Tuning a nanobody against a nucleotidyltransferase substrate binding protein

The target is a nucleotidyltransferase substrate binding protein from Pseudomonadota, or possibly one domain of it.

Target sequence: MSELIISHLKKAILTLEEALNASLKKPEDKLYRDATIQRFEYTYELSCKMLRRYLSHFSDSPENIKVMTFPELIRAAWKQKLLKSSWNIWYSFRDARNKSNHAYEENLAKQVYVKIPKFLEEASYLYDQMEKKLQ

Starting nanobody: EVQLVESGGGLVQAGGSLRLSCAASGSTSIPFRSRWYRQAPGKQRELVASIYNTGSAEYVDSVKGRFTISRDNAENTLYLQMNSLKPEDTAVYYCWDKRSALSKRGYWGQGTQVTVSS

Structure prediction before any mutation:
Amino acid sequence: MSELIISHLKKAILTLEEALNASLKKPEDKLYRDATIQRFEYTYELSCKMLRRYLSHFSDSPENIKVMTFPELIRAAWKQKLLKSSWNIWYSFRDARNKSNHAYEENLAKQVYVKIPKFLEEASYLYDQMEKKLQ
Amino acid sequence: EVQLVESGGGLVQAGGSLRLSCAASGSTSIPFRSRWYRQAPGKQRELVASIYNTGSAEYVDSVKGRFTISRDNAENTLYLQMNSLKPEDTAVYYCWDKRSALSKRGYWGQGTQVTVSS
Repeated sequence: MSELIISHLKKAILTLEEALNASLKKPEDKLYRDATIQRFEYTYELSCKMLRRYLSHFSDSPENIKVMTFPELIRAAWKQKLLKSSWNIWYSFRDARNKSNHAYEENLAKQVYVKIPKFLEEASYLYDQMEKKLQ
Repeated sequence: EVQLVESGGGLVQAGGSLRLSCAASGSTSIPFRSRWYRQAPGKQRELVASIYNTGSAEYVDSVKGRFTISRDNAENTLYLQMNSLKPEDTAVYYCWDKRSALSKRGYWGQGTQVTVSS
């Protein structure tokens, strides 16, 4: 068995969902919302990292995967049927990730927060597709 | 084990309204995503409306503006308010939910009949 380990992505997804559920039970509590946004940031970054590792694991040219731009990475993932929705949904997650750097601003925090359920769904699908292949 | 039970179906005149309910038991958690589906005789089951745990809702075009999906988390109950009903809305309506984003399967209710007469 090669050393591709994706269990960290599963745990990140579960931890993010836990934070979202806690935040939804206390919608007035901006600290829970901020924690949820921080876990979104981590889980998004880990999703992209694991996607690169997955593609490199099965590639004859791993160094080419390492230098892929985000559009190239997402297109490759779409071609391998790793994405649930159209490839452009992941662009909206990148936009949300960029906005999260300014989530001290209330309107930006809300814009990021509203994306998190869709992100959870799409990241879970990505995890499931990678898990299926590695079995 | 989560069980879903629909209620509120029945016979109604075209142009009328109905509110469907779907009560969940066996869990107190907020489901990640909930949906209403419907199946007319001889047709495939089709999505009608979907709602995330955040309250964000989506609808198929044929029901936009007439139907409203909502959820009461305290009562653990999903609703579908159906207004301006048409004969083509006649179907068995099913609720469905998925308790977690990573869950491999969701839970289905048994369905409730909605019949819209002219």

The site lies on the target's helices, spanning Lys10 to Lys25 and Tyr113 to Ser124, and mixes hydrophobic side chains with charged ones. Numbering runs sequentially along each chain rather than following an antibody scheme. Every structure and binding effect described here is computed, not measured.

At the start, the binder's Phe32 in CDR1 and Tyr52 in CDR2 rest on the target around Pro117 and Glu121, while CDR3 reaches the target's Leu14, Glu17 and Ser124. Each step alters the best design so far, called the template.

The first step, R33H in CDR1 with Y52D in CDR2, leaves a much weaker binder in the prediction. The binder's Arg33 forms a salt bridge with the target's Glu121, which histidine only grazes. Its Tyr52 lies against the target's Pro117, Lys118 and Glu121 and hydrogen bonds to that glutamate, whereas aspartate finds no steady partner. Trading a broad ring for a short acid near another acid is a plausible cause, though the two changes cannot be separated. The template stays.

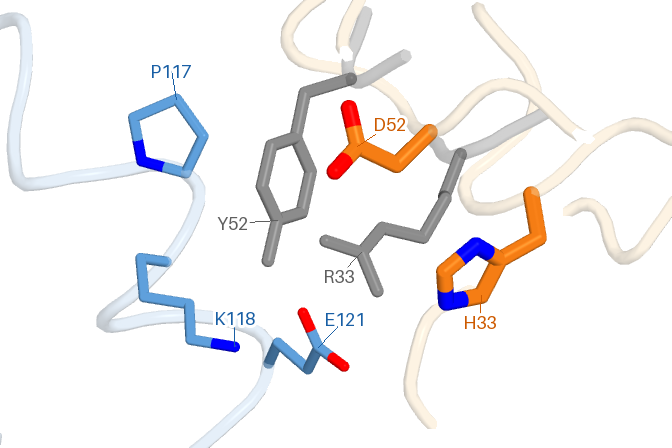
Y52D and R33H beside the target's Pro117, Lys118 and Glu121, with old side chains in gray, new ones in orange and target residues in blue. In every panel, a dashed line is a polar contact in that particular model; a bond that most other predictions lack is treated as absent in the text.

The variant with N53D in CDR2 and L102I in CDR3 gives a large predicted loss of affinity. Aspartate still sits against the target's Leu24, and isoleucine keeps leucine's contacts with the target's Ile13, Leu14 and Ser124. The binder's Lys104 does lose its salt bridge to the target's Asp128, but the contacts hardly explain so large a drop. Neither change is kept.

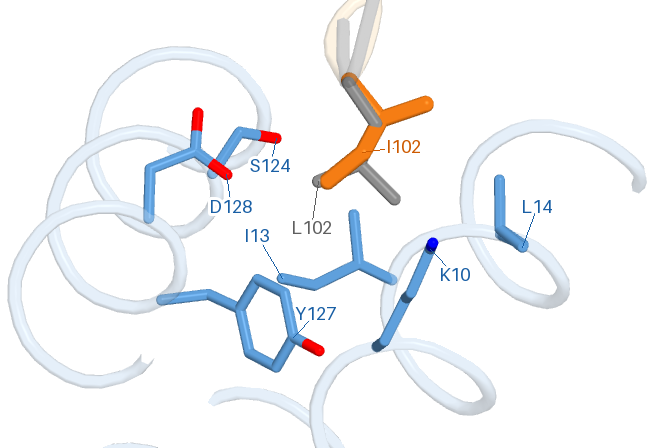
L102I with the target's Lys10, Ile13, Leu14, Ser124, Tyr127 and Asp128.

Next, R33F with Y52Q seems to diminish predicted affinity. Phenylalanine leans on the target's Glu121 but cannot pair with its charge as arginine does. Glutamine only brushes the target's Pro117 and Glu121, so tyrosine's packing and hydrogen bond are again gone. New backbone hydrogen bonds from CDR1 to the target's Asn21 and Lys25 apparently do not compensate, and the template stands.

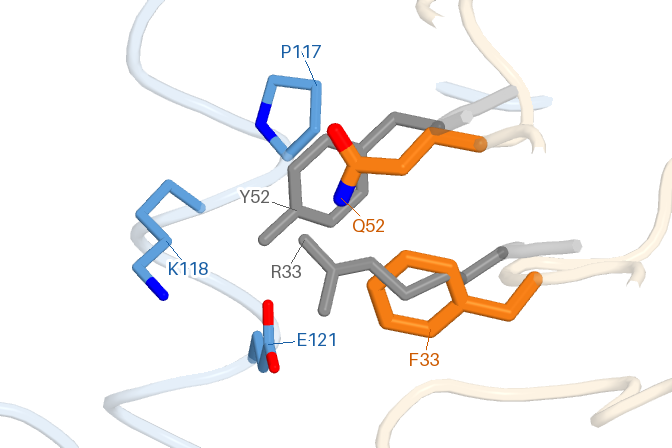
Y52Q and R33F near the target's Pro117, Lys118 and Glu121.

Relative to the template, R33E with T54V is predicted to leave complex formation about unaffected. The first change turns the salt bridge with the target's Glu121 into a meeting of like charges. The second, in CDR2, replaces a threonine touching the target's Leu24 and Pro117 with a valine nestled against its Tyr113, Val114 and Pro117. Better hydrophobic packing may offset worse electrostatics, or both effects may be small. The pair is not adopted.

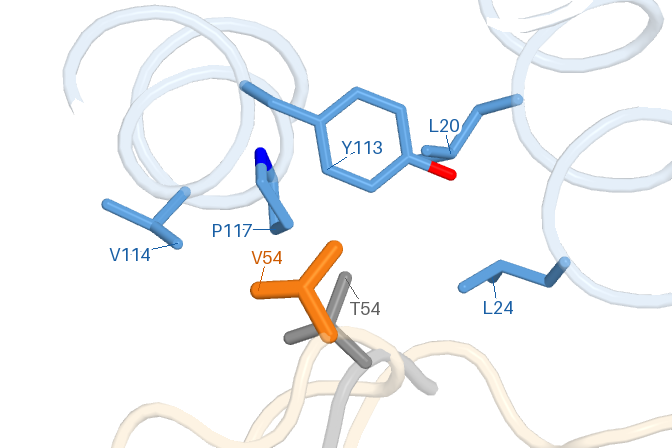
T54V among the target's Leu20, Leu24, Tyr113, Val114 and Pro117.

F32Y in CDR1 with A101N in CDR3 leaves what is modelled as a much weaker binder. Tyrosine keeps much of phenylalanine's packing and adds hydrogen bonding to the target's backbone. Asparagine, like alanine, rests on the target's Leu120, and now also bonds to its backbone. Meanwhile the binder's Ser100 loses its hydrogen bond to the target's Glu17, and CDR2 loses some packing. Buried polar groups must give up their water, so the new bonds may not repay their cost. The template is unchanged.

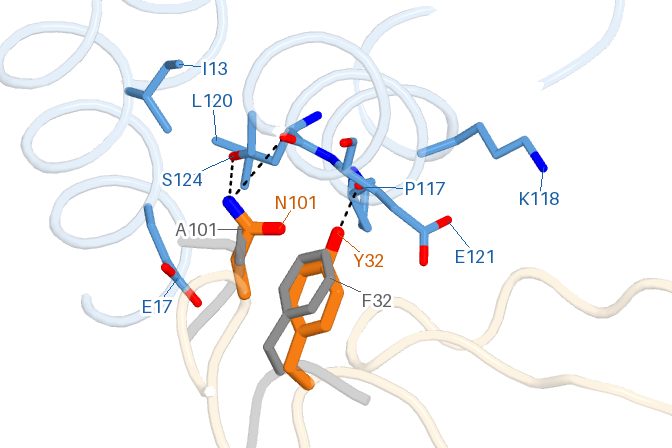
F32Y and A101N with target residues including Glu17, Pro117, Leu120, Glu121 and Ser124.

Combining T28D in CDR1 with T54V gives a predicted gain in affinity. Neither threonine nor aspartate at binder position 28 holds a steady contact. Valine again settles on the target's Tyr113, Val114 and Pro117, and the binder's Ile30 now meets the target's Leu24. Valine is about the size of threonine but has a methyl in place of the hydroxyl, which should suit this hydrophobic patch, although an indirect effect of Asp28 remains possible. Both changes enter the template.

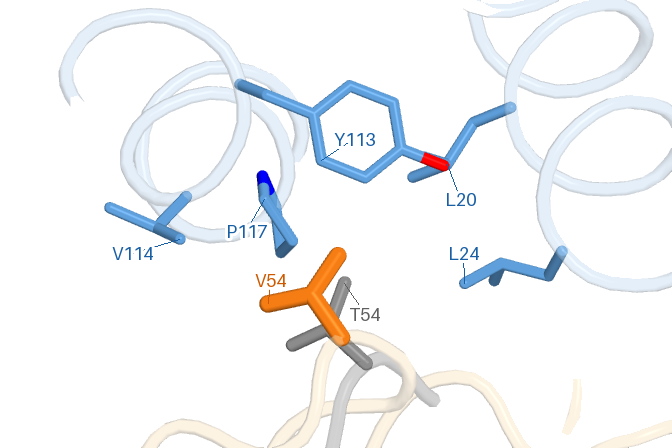
T54V against the target's Leu20, Leu24, Tyr113, Val114 and Pro117.

S56V in CDR2 with A101H in CDR3 seems to enhance affinity in the model. Serine scarcely reaches the target's Val114, whereas valine packs against it. Histidine retains alanine's backbone hydrogen bond to the target's Glu17, adds hydrogen bonds to its Glu17, Ser124 and Leu120 backbone, and lies against its Glu17, Leu120 and Glu121. A ring that both fills space and hydrogen bonds seems well matched to this partly polar spot. The binder's Leu102 gives up the target's Ile13 and Ser124, keeping Leu14. Both changes are carried forward and share the credit.

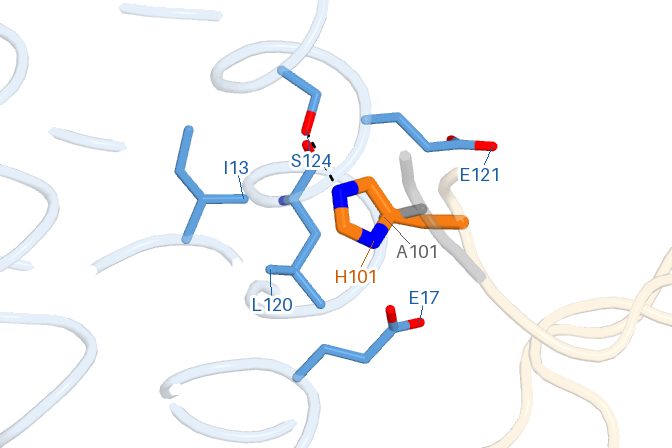
A101H with the target's Ile13, Glu17, Leu120, Glu121 and Ser124.

Against this template, R33Y, Y52K and V54W together are predicted to disfavor complex formation strongly. Tyrosine at binder position 33 has no lasting contact. Lysine at 52 takes over the salt bridge to the target's Glu121, but sits near the like charge of its Lys118 and lacks the old ring's packing. Tryptophan touches the target's Tyr113 and Pro117 but not Val114, which the binder's Val56 also loses. The bulky ring may be displacing the loop. All three are discarded.

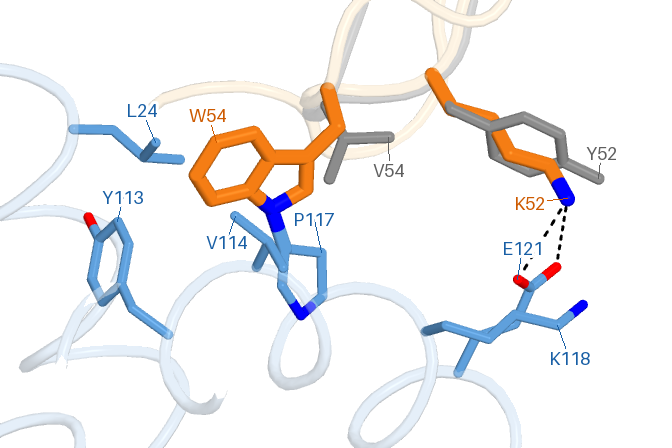
V54W and Y52K near the target's Tyr113, Val114, Pro117, Lys118 and Glu121, with the old binder laid onto the new pose.

D28Y with V56T leaves a binder expected to be weaker. Aspartate's glancing contact with the target's Lys25 disappears with tyrosine. Threonine, like the earlier serine, hardly meets the target's Val114. This suggests that binder position 56 prefers a nonpolar side chain, though removing an acid near a lysine could also contribute. The template keeps Asp28 and Val56.

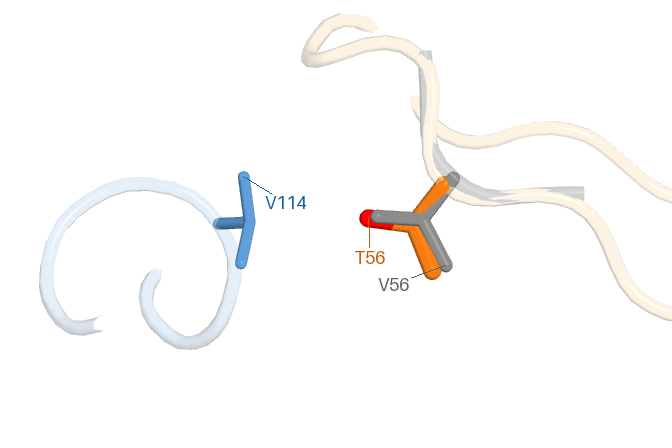
V56T beside the target's Val114.

The variant F32Q with H101P shows a large computed loss of affinity. Glutamine hydrogen bonds to the backbone of the target's Pro117 but gives up phenylalanine's packing on that residue, Leu120 and Glu121. Proline still touches the target's Glu17 and Leu120, yet it has neither a backbone NH nor a polar side chain, and all of histidine's hydrogen bonds vanish. Either loss could be costly, and the template is retained.

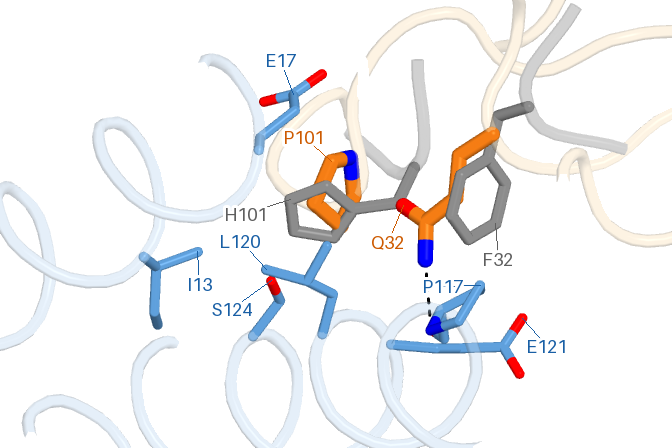
H101P and F32Q with target residues including Glu17, Pro117, Leu120, Glu121 and Ser124.

V54M with S100R in CDR3 seems to diminish predicted affinity sharply. The model cannot place this variant reliably, so there are no new contacts to read. In the template, Val54 fits the hydrophobic patch and Ser100 hydrogen bonds to the target's Glu17. Both replacements are longer and might crowd the interface, but that is conjecture. Neither is taken up.

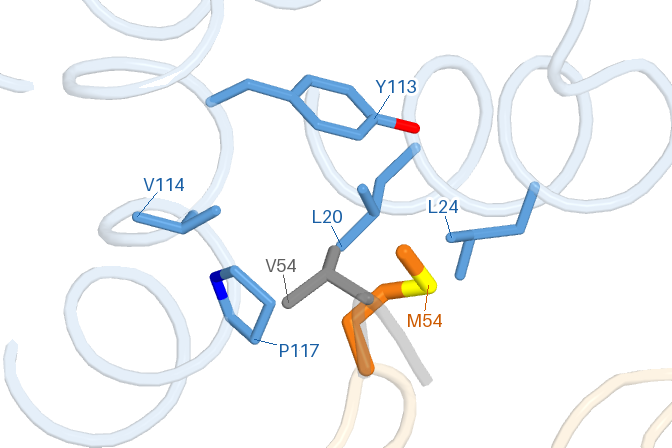
V54M with the target's Leu20, Leu24, Tyr113, Val114 and Pro117.

Relative to the template, P31A and R33Q in CDR1 with L102D are predicted to favor complex formation. Binder position 31 makes no steady contact before or after. Glutamine gives up arginine's salt bridge to the target's Glu121, but the binder's Lys98 now supplies one, so Arg33 appears replaceable. Aspartate trades leucine's packing on the target's Leu14 for a salt bridge with its Lys10. It also lies near the like charge of the target's Glu17, which loses its hydrogen bond to the binder's Ser100. The new charge pairs may outweigh these costs. All three changes join the template, with none singled out.

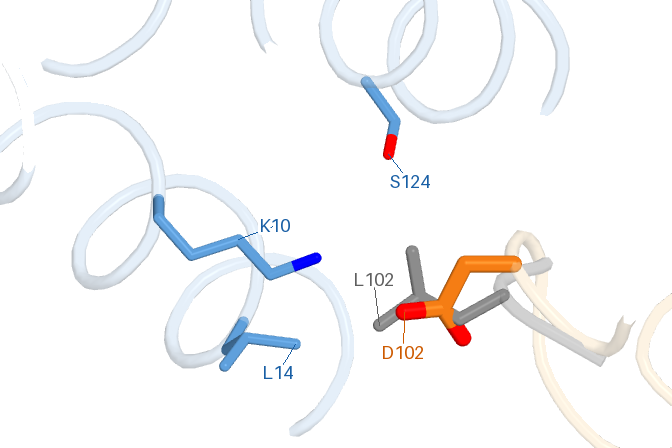
L102D with the target's Lys10, Leu14 and Ser124.

D28N and Q33T with E58L in CDR2 leave a far weaker binder by prediction. No trustworthy pose emerges. The template's Asp28 and Gln33 touch the target only lightly, whereas its Glu58 forms a salt bridge with the target's Lys118 that leucine cannot make. That lost pairing is the most obvious suspect, but it is not tested alone. The template holds.

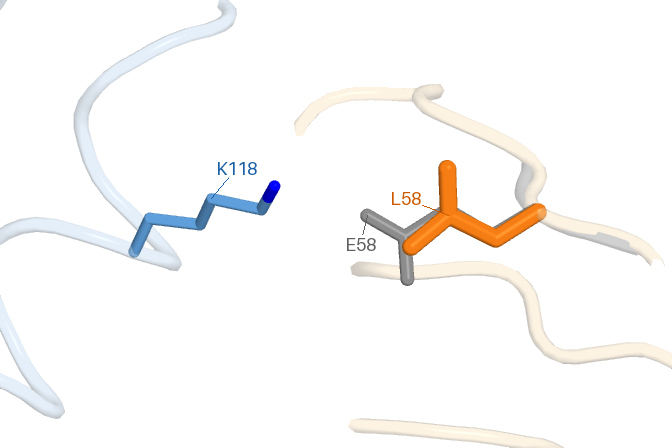
E58L near the target's Lys118, with the variant laid onto the earlier design's pose.

Making F32R, V54I and D102Y together gives a steep predicted loss of affinity. The variant's placement is uncertain, so only the old contacts can guide us. Arginine puts a charge where phenylalanine covers the target's Pro117, isoleucine enlarges the side chain at the hydrophobic patch, and tyrosine removes the charge that pairs with the target's Lys10. Any of these could matter, and none is kept.

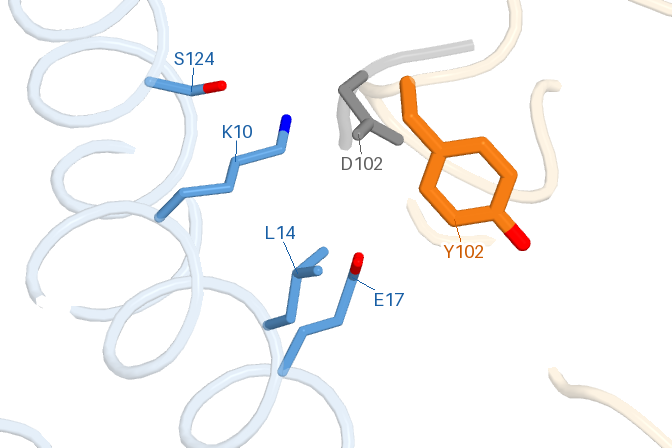
D102Y near the target's Lys10, Leu14, Glu17 and Ser124, with the variant laid onto the earlier design's pose.

F32Y with N53G seems to diminish computed affinity greatly. Again the model settles on no dependable arrangement. Glycine removes the side chain that rests on the target's Leu24 and may loosen CDR2. Tyrosine at binder position 32 has now appeared in two poorly performing pairs, hinting that even an added hydroxyl is unwelcome there. The template stays.

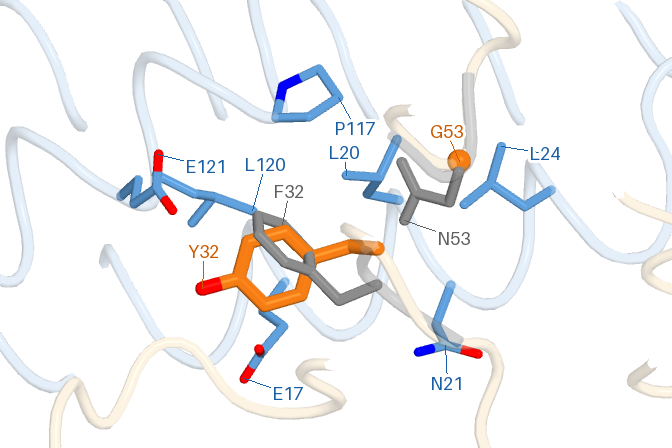
F32Y and N53G with target residues including Leu24, Pro117, Leu120 and Glu121.

Compared with the template, I30D with F32S is predicted to disfavor complex formation heavily. The binder's Ile30 lies against the target's Leu24 and Lys25, and its Phe32 against the target's Pro117 and Glu121. Small polar replacements would probably strip CDR1 of much of its hydrophobic contact, though there is no reliable pose to confirm it. Both are dropped.

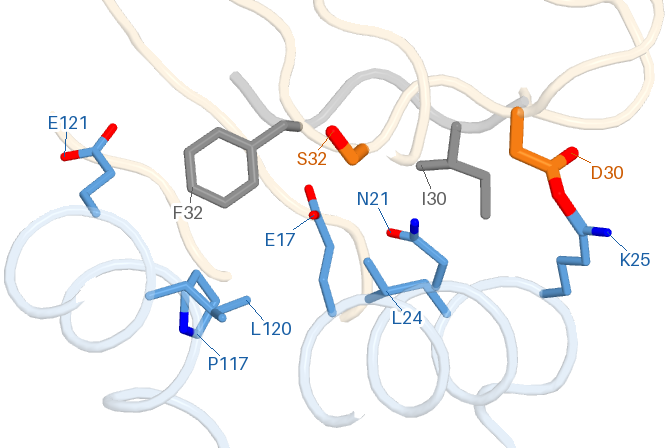
F32S and I30D with target residues including Leu24, Lys25, Pro117 and Glu121.

The best design overall carries T28D, P31A, R33Q, T54V, S56V, A101H and L102D. It is predicted to bind far better than the starting nanobody, and its interface is modelled with confidence.

Final nanobody: EVQLVESGGGLVQAGGSLRLSCAASGSDSIAFQSRWYRQAPGKQRELVASIYNVGVAEYVDSVKGRFTISRDNAENTLYLQMNSLKPEDTAVYYCWDKRSHDSKRGYWGQGTQVTVSS

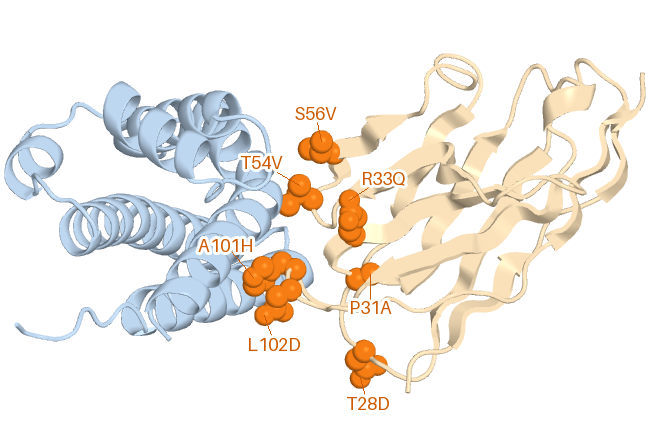
The whole final complex, with the target in pale blue, the binder in pale orange and side chains that differ from the start as orange spheres.

Because every step combines changes, the preferences at single positions are inferences. The predictions favor an aromatic center, with the binder's Phe32 and Tyr52 covering the target's Pro117 and Glu121 and the tyrosine hydrogen bonding to that glutamate. Beside it, they favor compact hydrophobic side chains: valine at binder position 54 for the target's Tyr113, Val114 and Pro117, and valine at 56 for its Val114. The binder's Ile30 and Asn53 cover the target's Leu24, and histidine at 101 provides both packing and hydrogen bonds between the target's Glu17 and Ser124.

Around these, the predictions favor complementary charges, with the binder's Glu58 facing the target's Lys118, Lys98 facing Glu121, and Asp102 facing Lys10. Arginine at binder position 33 is not required. They argue against replacing either central ring, enlarging position 54, putting polar side chains at 30 or 56, using proline at 101, or giving up hydrophobic packing merely to add a hydrogen bond.